Interviewer: How does a binder cover a greasy patch ringed by charged side chains and exposed backbone? That is the problem at this site on UDP-N-acetylglucosamine transferase subunit ALG13, from Heterotrichida.

The target is: MSVFVTVGTTKFEELIKAIDTDEVLEALRDQGLTKVLCQIGNGEFTPESEFFRFSPSLDEFMENADLIISHAGAGSILEALRKNKKLIVVVNQKLMDNHQLEIAKELSDRNHLIMCENPDELSSAVRKLETAEIKPLPPSNTQELMQEIVDLLN

The starting minibinder, 78 residues long, is: SSLSRSSSGESPANRAIRRAVLAEARELKRKFERSPNGEELRREFFREFPEVAAEAAANPSYGYLDFYRLILRYQPRL

Co-folded model of the target and the binder:
Amino acid sequence: MSVFVTVGTTKFEELIKAIDTDEVLEALRDQGLTKVLCQIGNGEFTPESEFFRFSPSLDEFMENADLIISHAGAGSILEALRKNKKLIVVVNQKLMDNHQLEIAKELSDRNHLIMCENPDELSSAVRKLETAEIKPLPPSNTQELMQEIVDLLN
Amino acid sequence: SSLSRSSSGESPANRAIRRAVLAEARELKRKFERSPNGEELRREFFREFPEVAAEAAANPSYGYLDFYRLILRYQPRL
Repeated sequence: MSVFVTVGTTKFEELIKAIDTDEVLEALRDQGLTKVLCQIGNGEFTPESEFFRFSPSLDEFMENADLIISHAGAGSILEALRKNKKLIVVVNQKLMDNHQLEIAKELSDRNHLIMCENPDELSSAVRKLETAEIKPLPPSNTQELMQEIVDLLN
Repeated sequence: SSLSRSSSGESPANRAIRRAVLAEARELKRKFERSPNGEELRREFFREFPEVAAEAAANPSYGYLDFYRLILRYQPRL
């Protein structure tokens, strides 16, 4: 089973360093997650695990993964959830983007993903997967949102 | 405000996502207003919109994502 780690377009060396620790790698291996691929962006730190910096699309990497570990970017979160992937969202303590944190908290509170508030706690977040009941999103009112977008932009 | 109108049957998770989509749409509105080619970009957006809306309706559990992806294509964040 495989893990895809992504920082999107951000610089999030603390996440990449955390995934590269014996503690986190052991927690992953104990669940059969033995192949780790890291998308590290512009960060200078390079992990021992396989990595790349950027790709025109992350779609194939997300599709092939059994677990996604992601920065708290709303786009990355929603892409992973649309693909029905297990998702751990790791908060970057150096960034203060409250609306993306709000999304991660609401989804975590409803068991749609696991939120890891600090990279130092990543092993604990990985261990939570063993007992988590991850739930799909319930249906949304797409017609209402469609009309709100039209009213706003037209 | 849309919050009281949208609360009929909507989960807190979907409400948070809808809020995020509309926040990005407001940023896109500002981009359309400030960009020299903003009118052309707005016309391109609305040329794509009906197909995206149809795809969103066909998959209600993740339909908000289709709108989010379209908006971000015109308002990418680095």

Designer: The structures are models, and every effect on binding is an estimate that no experiment has tested.

Interviewer: The first mutant carries A20E and R34A in binder helix 1. What do they replace?

Designer: A20 rests on the target's I103, while R34 has no steady partner. Predicted affinity increases, and both substitutions are kept. E20 only grazes target A74 and I103, so the contacts don't explain the gain.

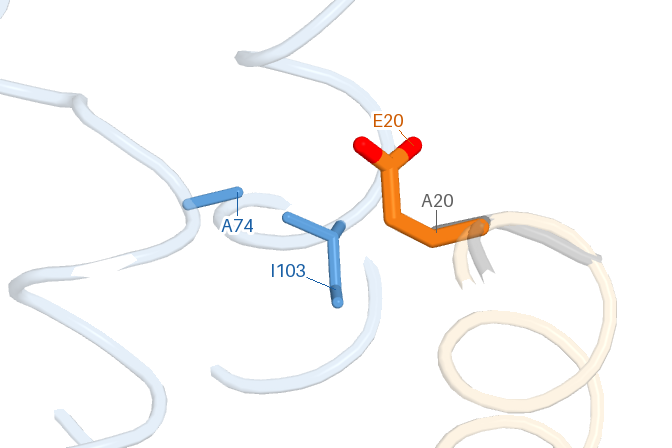
A20E near target A74 and I103, with the old side chain gray, the new one orange and target residues blue. Dashes in these pictures mark polar contacts in a single prediction; the text follows the consensus of the predictions, so the two can differ.

Interviewer: What about F32L, where helix 1 brushes the target's L153?

Designer: The prediction is essentially level with the best design so far, which stays. Leucine drops that light contact, suggesting it contributes little.

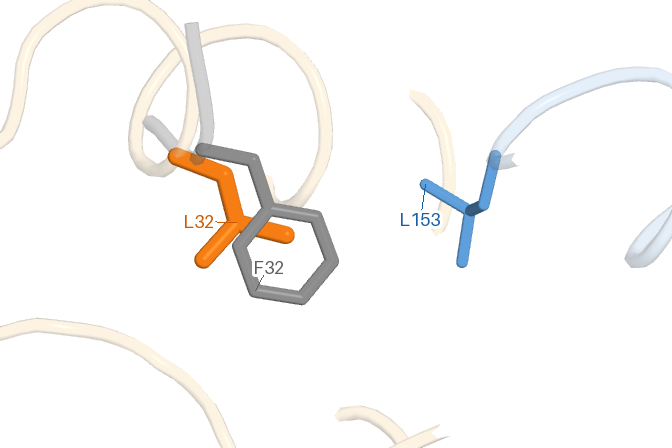
F32L beside target L153.

Interviewer: And F32A together with F67H?

Designer: F32 skims target L153, and F67, in helix 3, lies against target T142, L145, M146 and I149. This mutant comes out far behind in the prediction. Alanine loses its contact, while histidine keeps the same neighbors. A polar ring probably suits that greasy surface poorly, though F32A may share the blame.

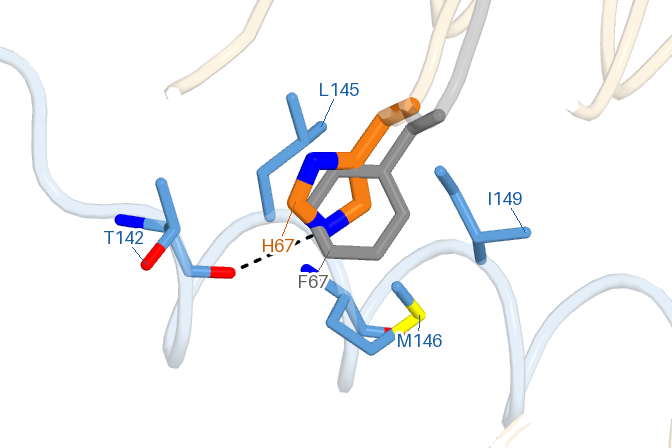
F67H among target T142, L145, M146 and I149.

Interviewer: What do R42F and Y64L change?

Designer: R42, in helix 2, hydrogen-bonds to target N154. Y64, in helix 3, covers target S140, N141 and L145 and bonds to the N141 backbone. Predicted affinity decreases sharply. Neither replacement holds a steady contact, plausibly because neither side chain can hydrogen-bond.

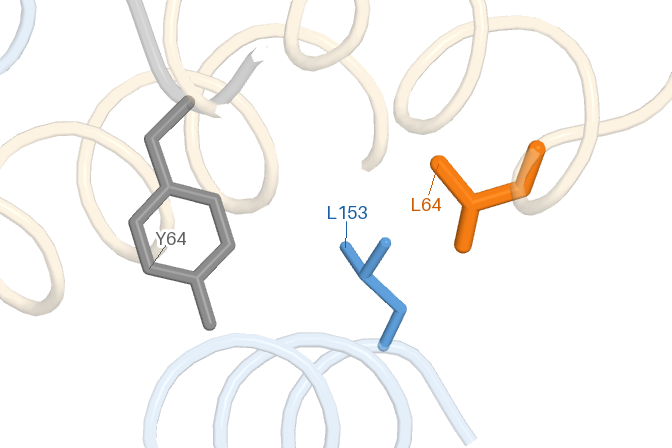
Y64L, with the old binder laid onto the new pose and target L153 drawn.

Interviewer: How do S61T and I71E fare?

Designer: The binder's loop residue S61 bonds to the backbone of target L137, and I71, in helix 3, just reaches target I149. The pair falls far behind in the prediction. Threonine loses the bond and only brushes target T142, while glutamate finds no partner. Either the missing bond or a charge near nonpolar surface could be responsible.

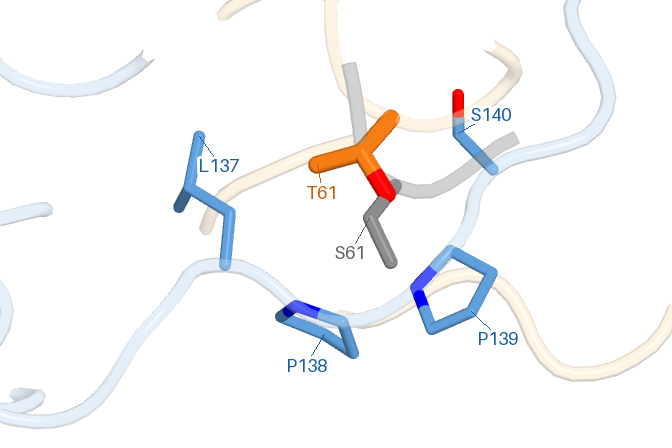
S61T by target L137, P138, P139 and S140.

Interviewer: What does A13P do, early in helix 1?

Designer: A13 lightly touches target L107, R110, H112 and L137. Predicted affinity hardly moves, and alanine stays. Proline settles against target R110 and H112, and is probably tolerated because a helix's first turn needs no backbone NH bond.

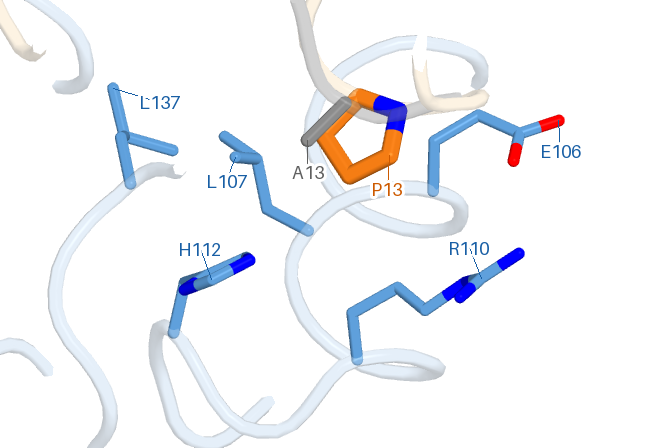
A13P near target L107, R110, H112 and L137.

Interviewer: Suppose I17Q comes with L65F.

Designer: I17, in helix 1, meets target L78, I103 and L137, and L65, in helix 3, meets target L78 and R82. There is a large decrease in predicted affinity. Glutamine loses L137, phenylalanine adds target E79, and the binder's R69 loses its salt bridge to E79. Burying a polar amide may be costly, as may the extra bulk.

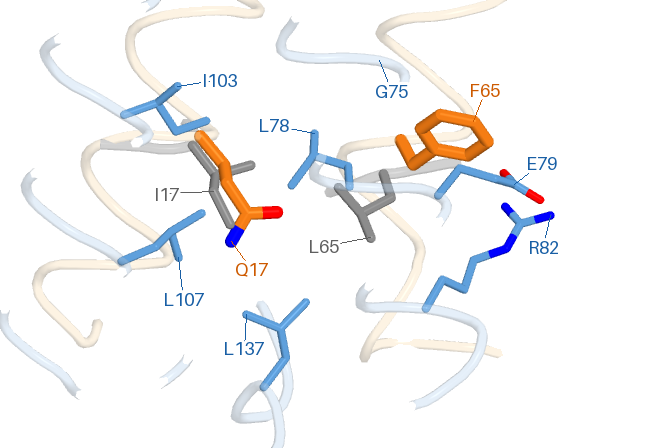
L65F and I17Q with target L78, E79, R82, I103 and L137.

Interviewer: And E20Q with F46Q?

Designer: E20 grazes target A74 and I103, while F46, in helix 2, covers target V150, L153 and N154. The mutant comes out behind in the prediction. Q20 rests on I103, and Q46 trades the ring's packing for a hydrogen bond to N154, likely a poor exchange.

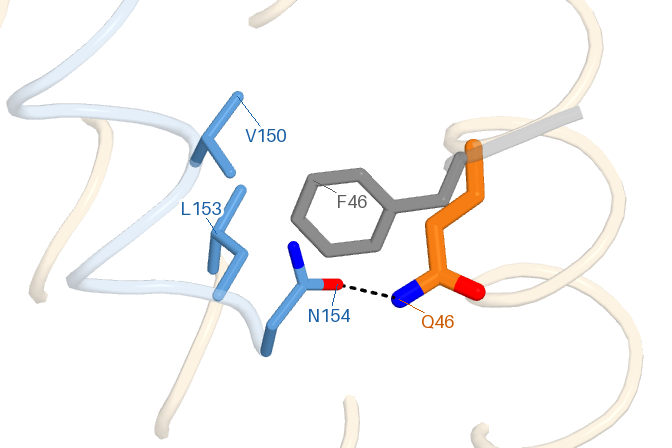
F46Q beside target V150, L153 and N154.

Interviewer: What happens with N14L and I17A, both in helix 1?

Designer: N14 bonds to the backbone of target P138 and P139 and touches S140, while I17 sits against target L78, I103 and L137. Predicted affinity decreases greatly. The modeled placement is too uncertain to read contacts from, but losing both the amide's bonds and the isoleucine's bulk is a plausible cause.

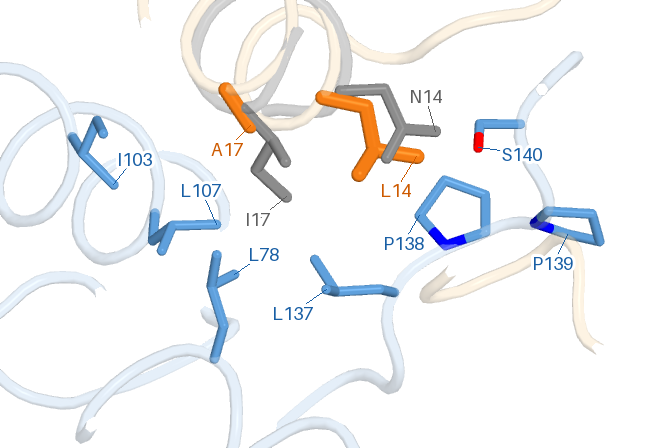
N14L and I17A with target L78, I103, L137, P138 and P139.

Interviewer: What about N59D, in the loop before helix 3?

Designer: N59 has no lasting contact with the target. The mutant comes out ahead in the prediction and becomes the best design so far. Aspartate forms a salt bridge with target R82, so complementary charge is the likely benefit.

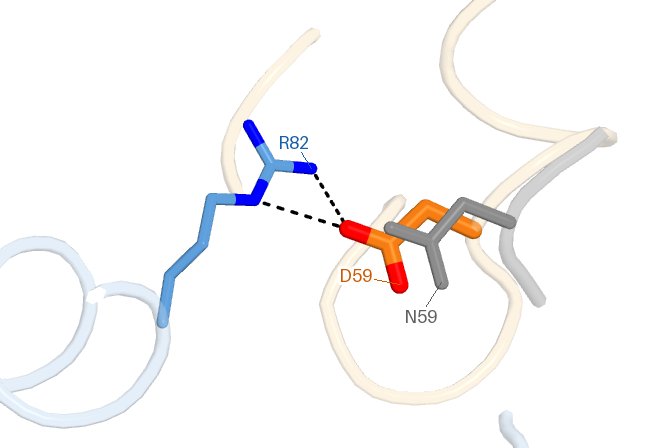
N59D near target R82.

Interviewer: On that background, what do S7L and A53L do?

Designer: S7, in the opening loop, has no steady partner, and A53, in helix 2, scarcely reaches target M146. Predicted affinity increases, and both carry forward. L7 leans on target E144 and L53 on M146, although the binder's D59 loses its salt bridge. Added packing probably helps, but neither leucine can be credited alone.

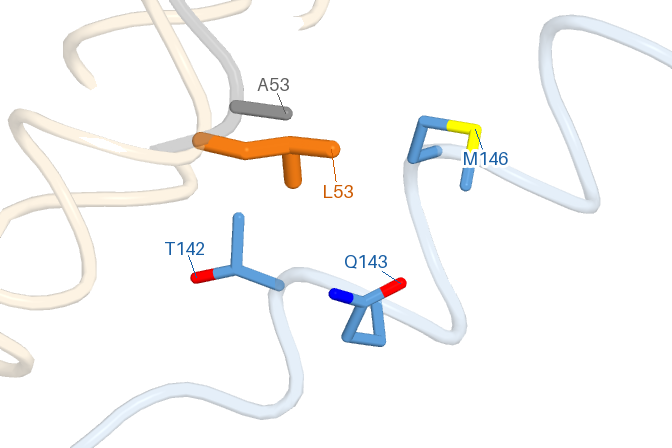
A53L near target T142, Q143 and M146, with the old binder laid onto the new pose.

Interviewer: How does D66P compare with that design?

Designer: D66, in helix 3, forms a salt bridge with target R82. The prediction puts this mutant far behind. Proline makes no steady contact, so the lost charge pair may explain it, perhaps along with backbone strain.

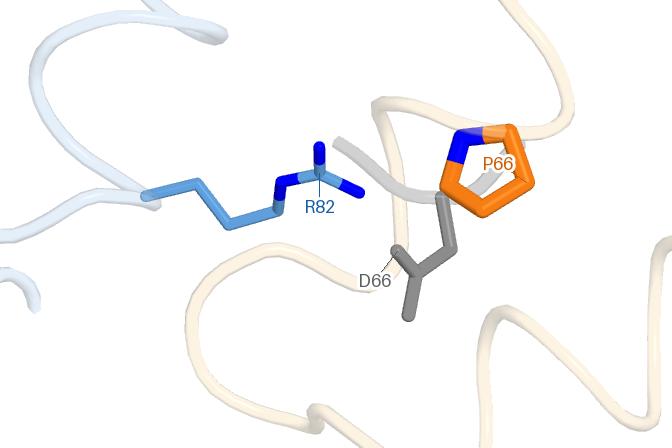
D66P beside target R82.

Interviewer: And E51A with L65P?

Designer: E51, in helix 2, has no stable target contact, while L65 nestles among target L78, L81, R82 and L137. Predicted affinity decreases. A51 also lacks a partner, and proline keeps those neighbors except L81. Its shorter reach may matter, though the substitutions aren't separated.

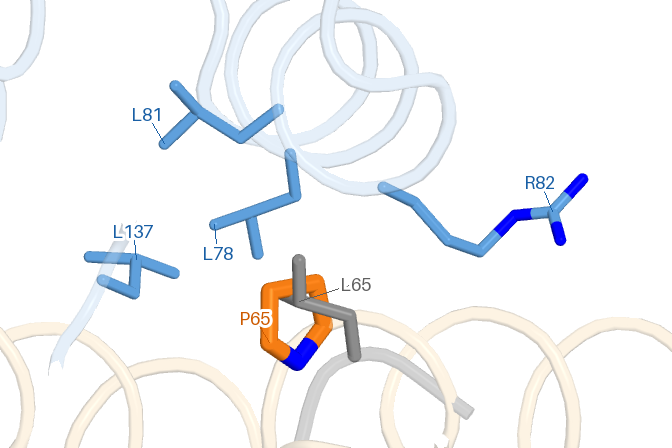
L65P among target L78, L81, R82 and L137.

Interviewer: What if helix 2 takes F46L and F49M?

Designer: F46 covers target V150, L153 and N154, and F49 covers target M146, I149 and V150. The pair comes out behind in the prediction. Leucine lets go of N154 and methionine of V150, suggesting that broad rings cover this target helix better.

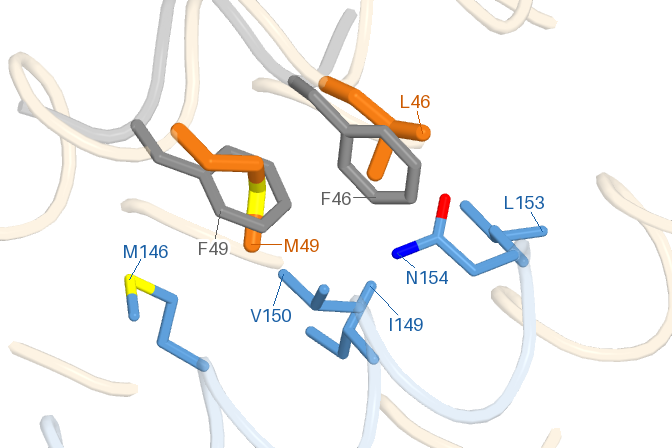
F49M and F46L against target M146, I149, V150, L153 and N154.

Interviewer: What about Y62K, in the loop before helix 3?

Designer: Y62 lies against target R82. Predicted affinity is about unchanged, so tyrosine stays. Lysine keeps that packing and hydrogen-bonds to the target's R82 backbone and N84. The binder loses its S61 hydrogen bond and R69 salt bridge, which may cancel the gain.

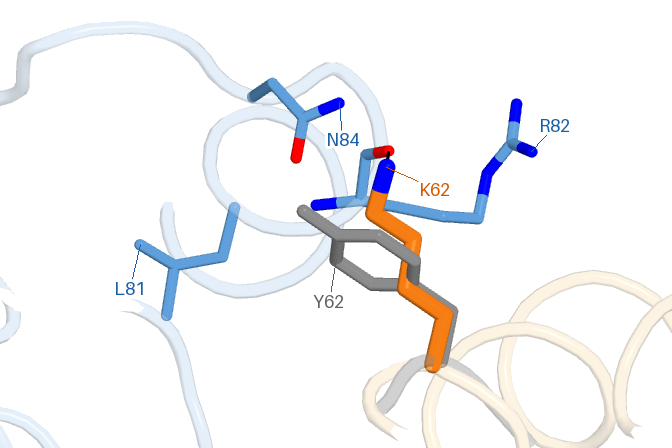
Y62K near target L81, R82 and N84.

Interviewer: How do R19E and L53P fare together?

Designer: R19, in helix 1, pairs with target E102, and L53 rests on target M146. They come out far behind in the prediction. Both contacts vanish. Glutamate may be repelled by E102, and proline may distort helix 2.

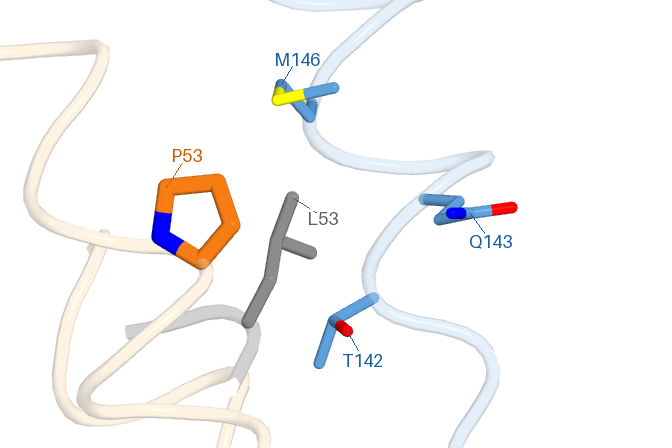
L53P near target T142, Q143 and M146.

Interviewer: And F46L combined with D66P?

Designer: F46 lies on target V150, L153 and N154, and D66 pairs with target R82. Predicted affinity decreases, though less than with D66P alone. Leucine loses N154 and proline loses R82. The binder's D59 regains its bridge to R82, which might soften the loss.

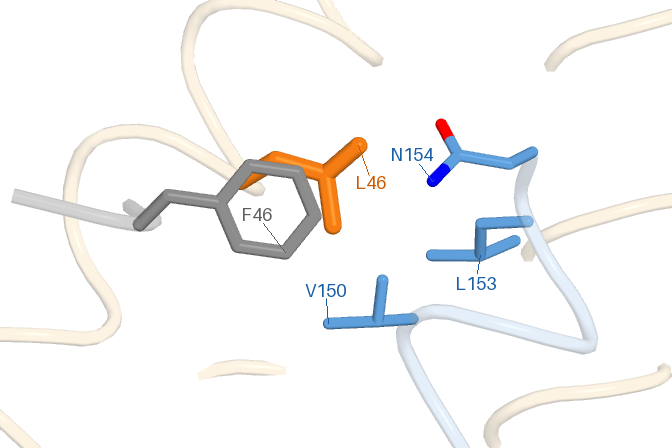
F46L beside target V150, L153 and N154.

Interviewer: Which design is best overall?

Designer: The one carrying S7L, A20E, R34A, A53L and N59D. It comes out far ahead of the start in the prediction, with a confidently modeled interface.

Its sequence is: SSLSRSLSGESPANRAIRREVLAEARELKRKFEASPNGEELRREFFREFPEVLAEAAADPSYGYLDFYRLILRYQPRL

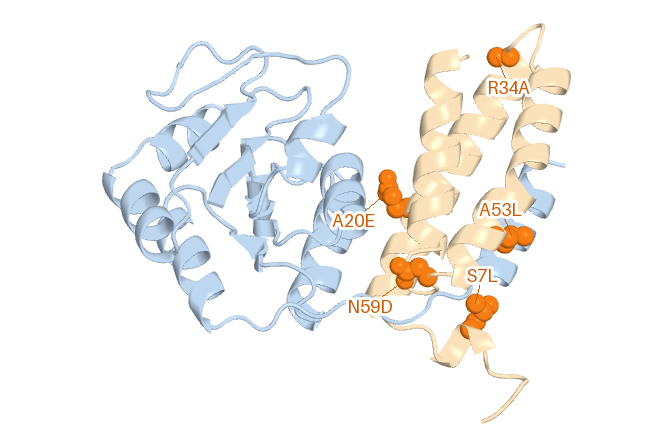
The final complex, with the target pale blue, the binder pale orange and side chains that differ from the start as orange spheres.

Interviewer: So what does this target want from a binder?

Designer: The predictions favor large nonpolar side chains along the target helix from T142 to L153, supplied by binder F45, F46, F49, L53 and F67. They also favor aliphatic residues at binder positions 17 and 65, against target L78 and L137. The target loop from L137 to N141 offers its backbone for hydrogen bonds to binder N14, S61 and Y64. Around the edge, they favor complementary charge, with binder D66 and D59 near target R82 and binder R19 opposite target E102.

Binder positions 13, 32 and 62 each tolerate a substitution. Many other changes come in pairs, so individual blame is uncertain. Still, the predictions disfavor polar or smaller residues on the greasy patches, removal of the side chains that bond to backbone, reversed charge at binder position 19, and proline at 53, 65 or 66.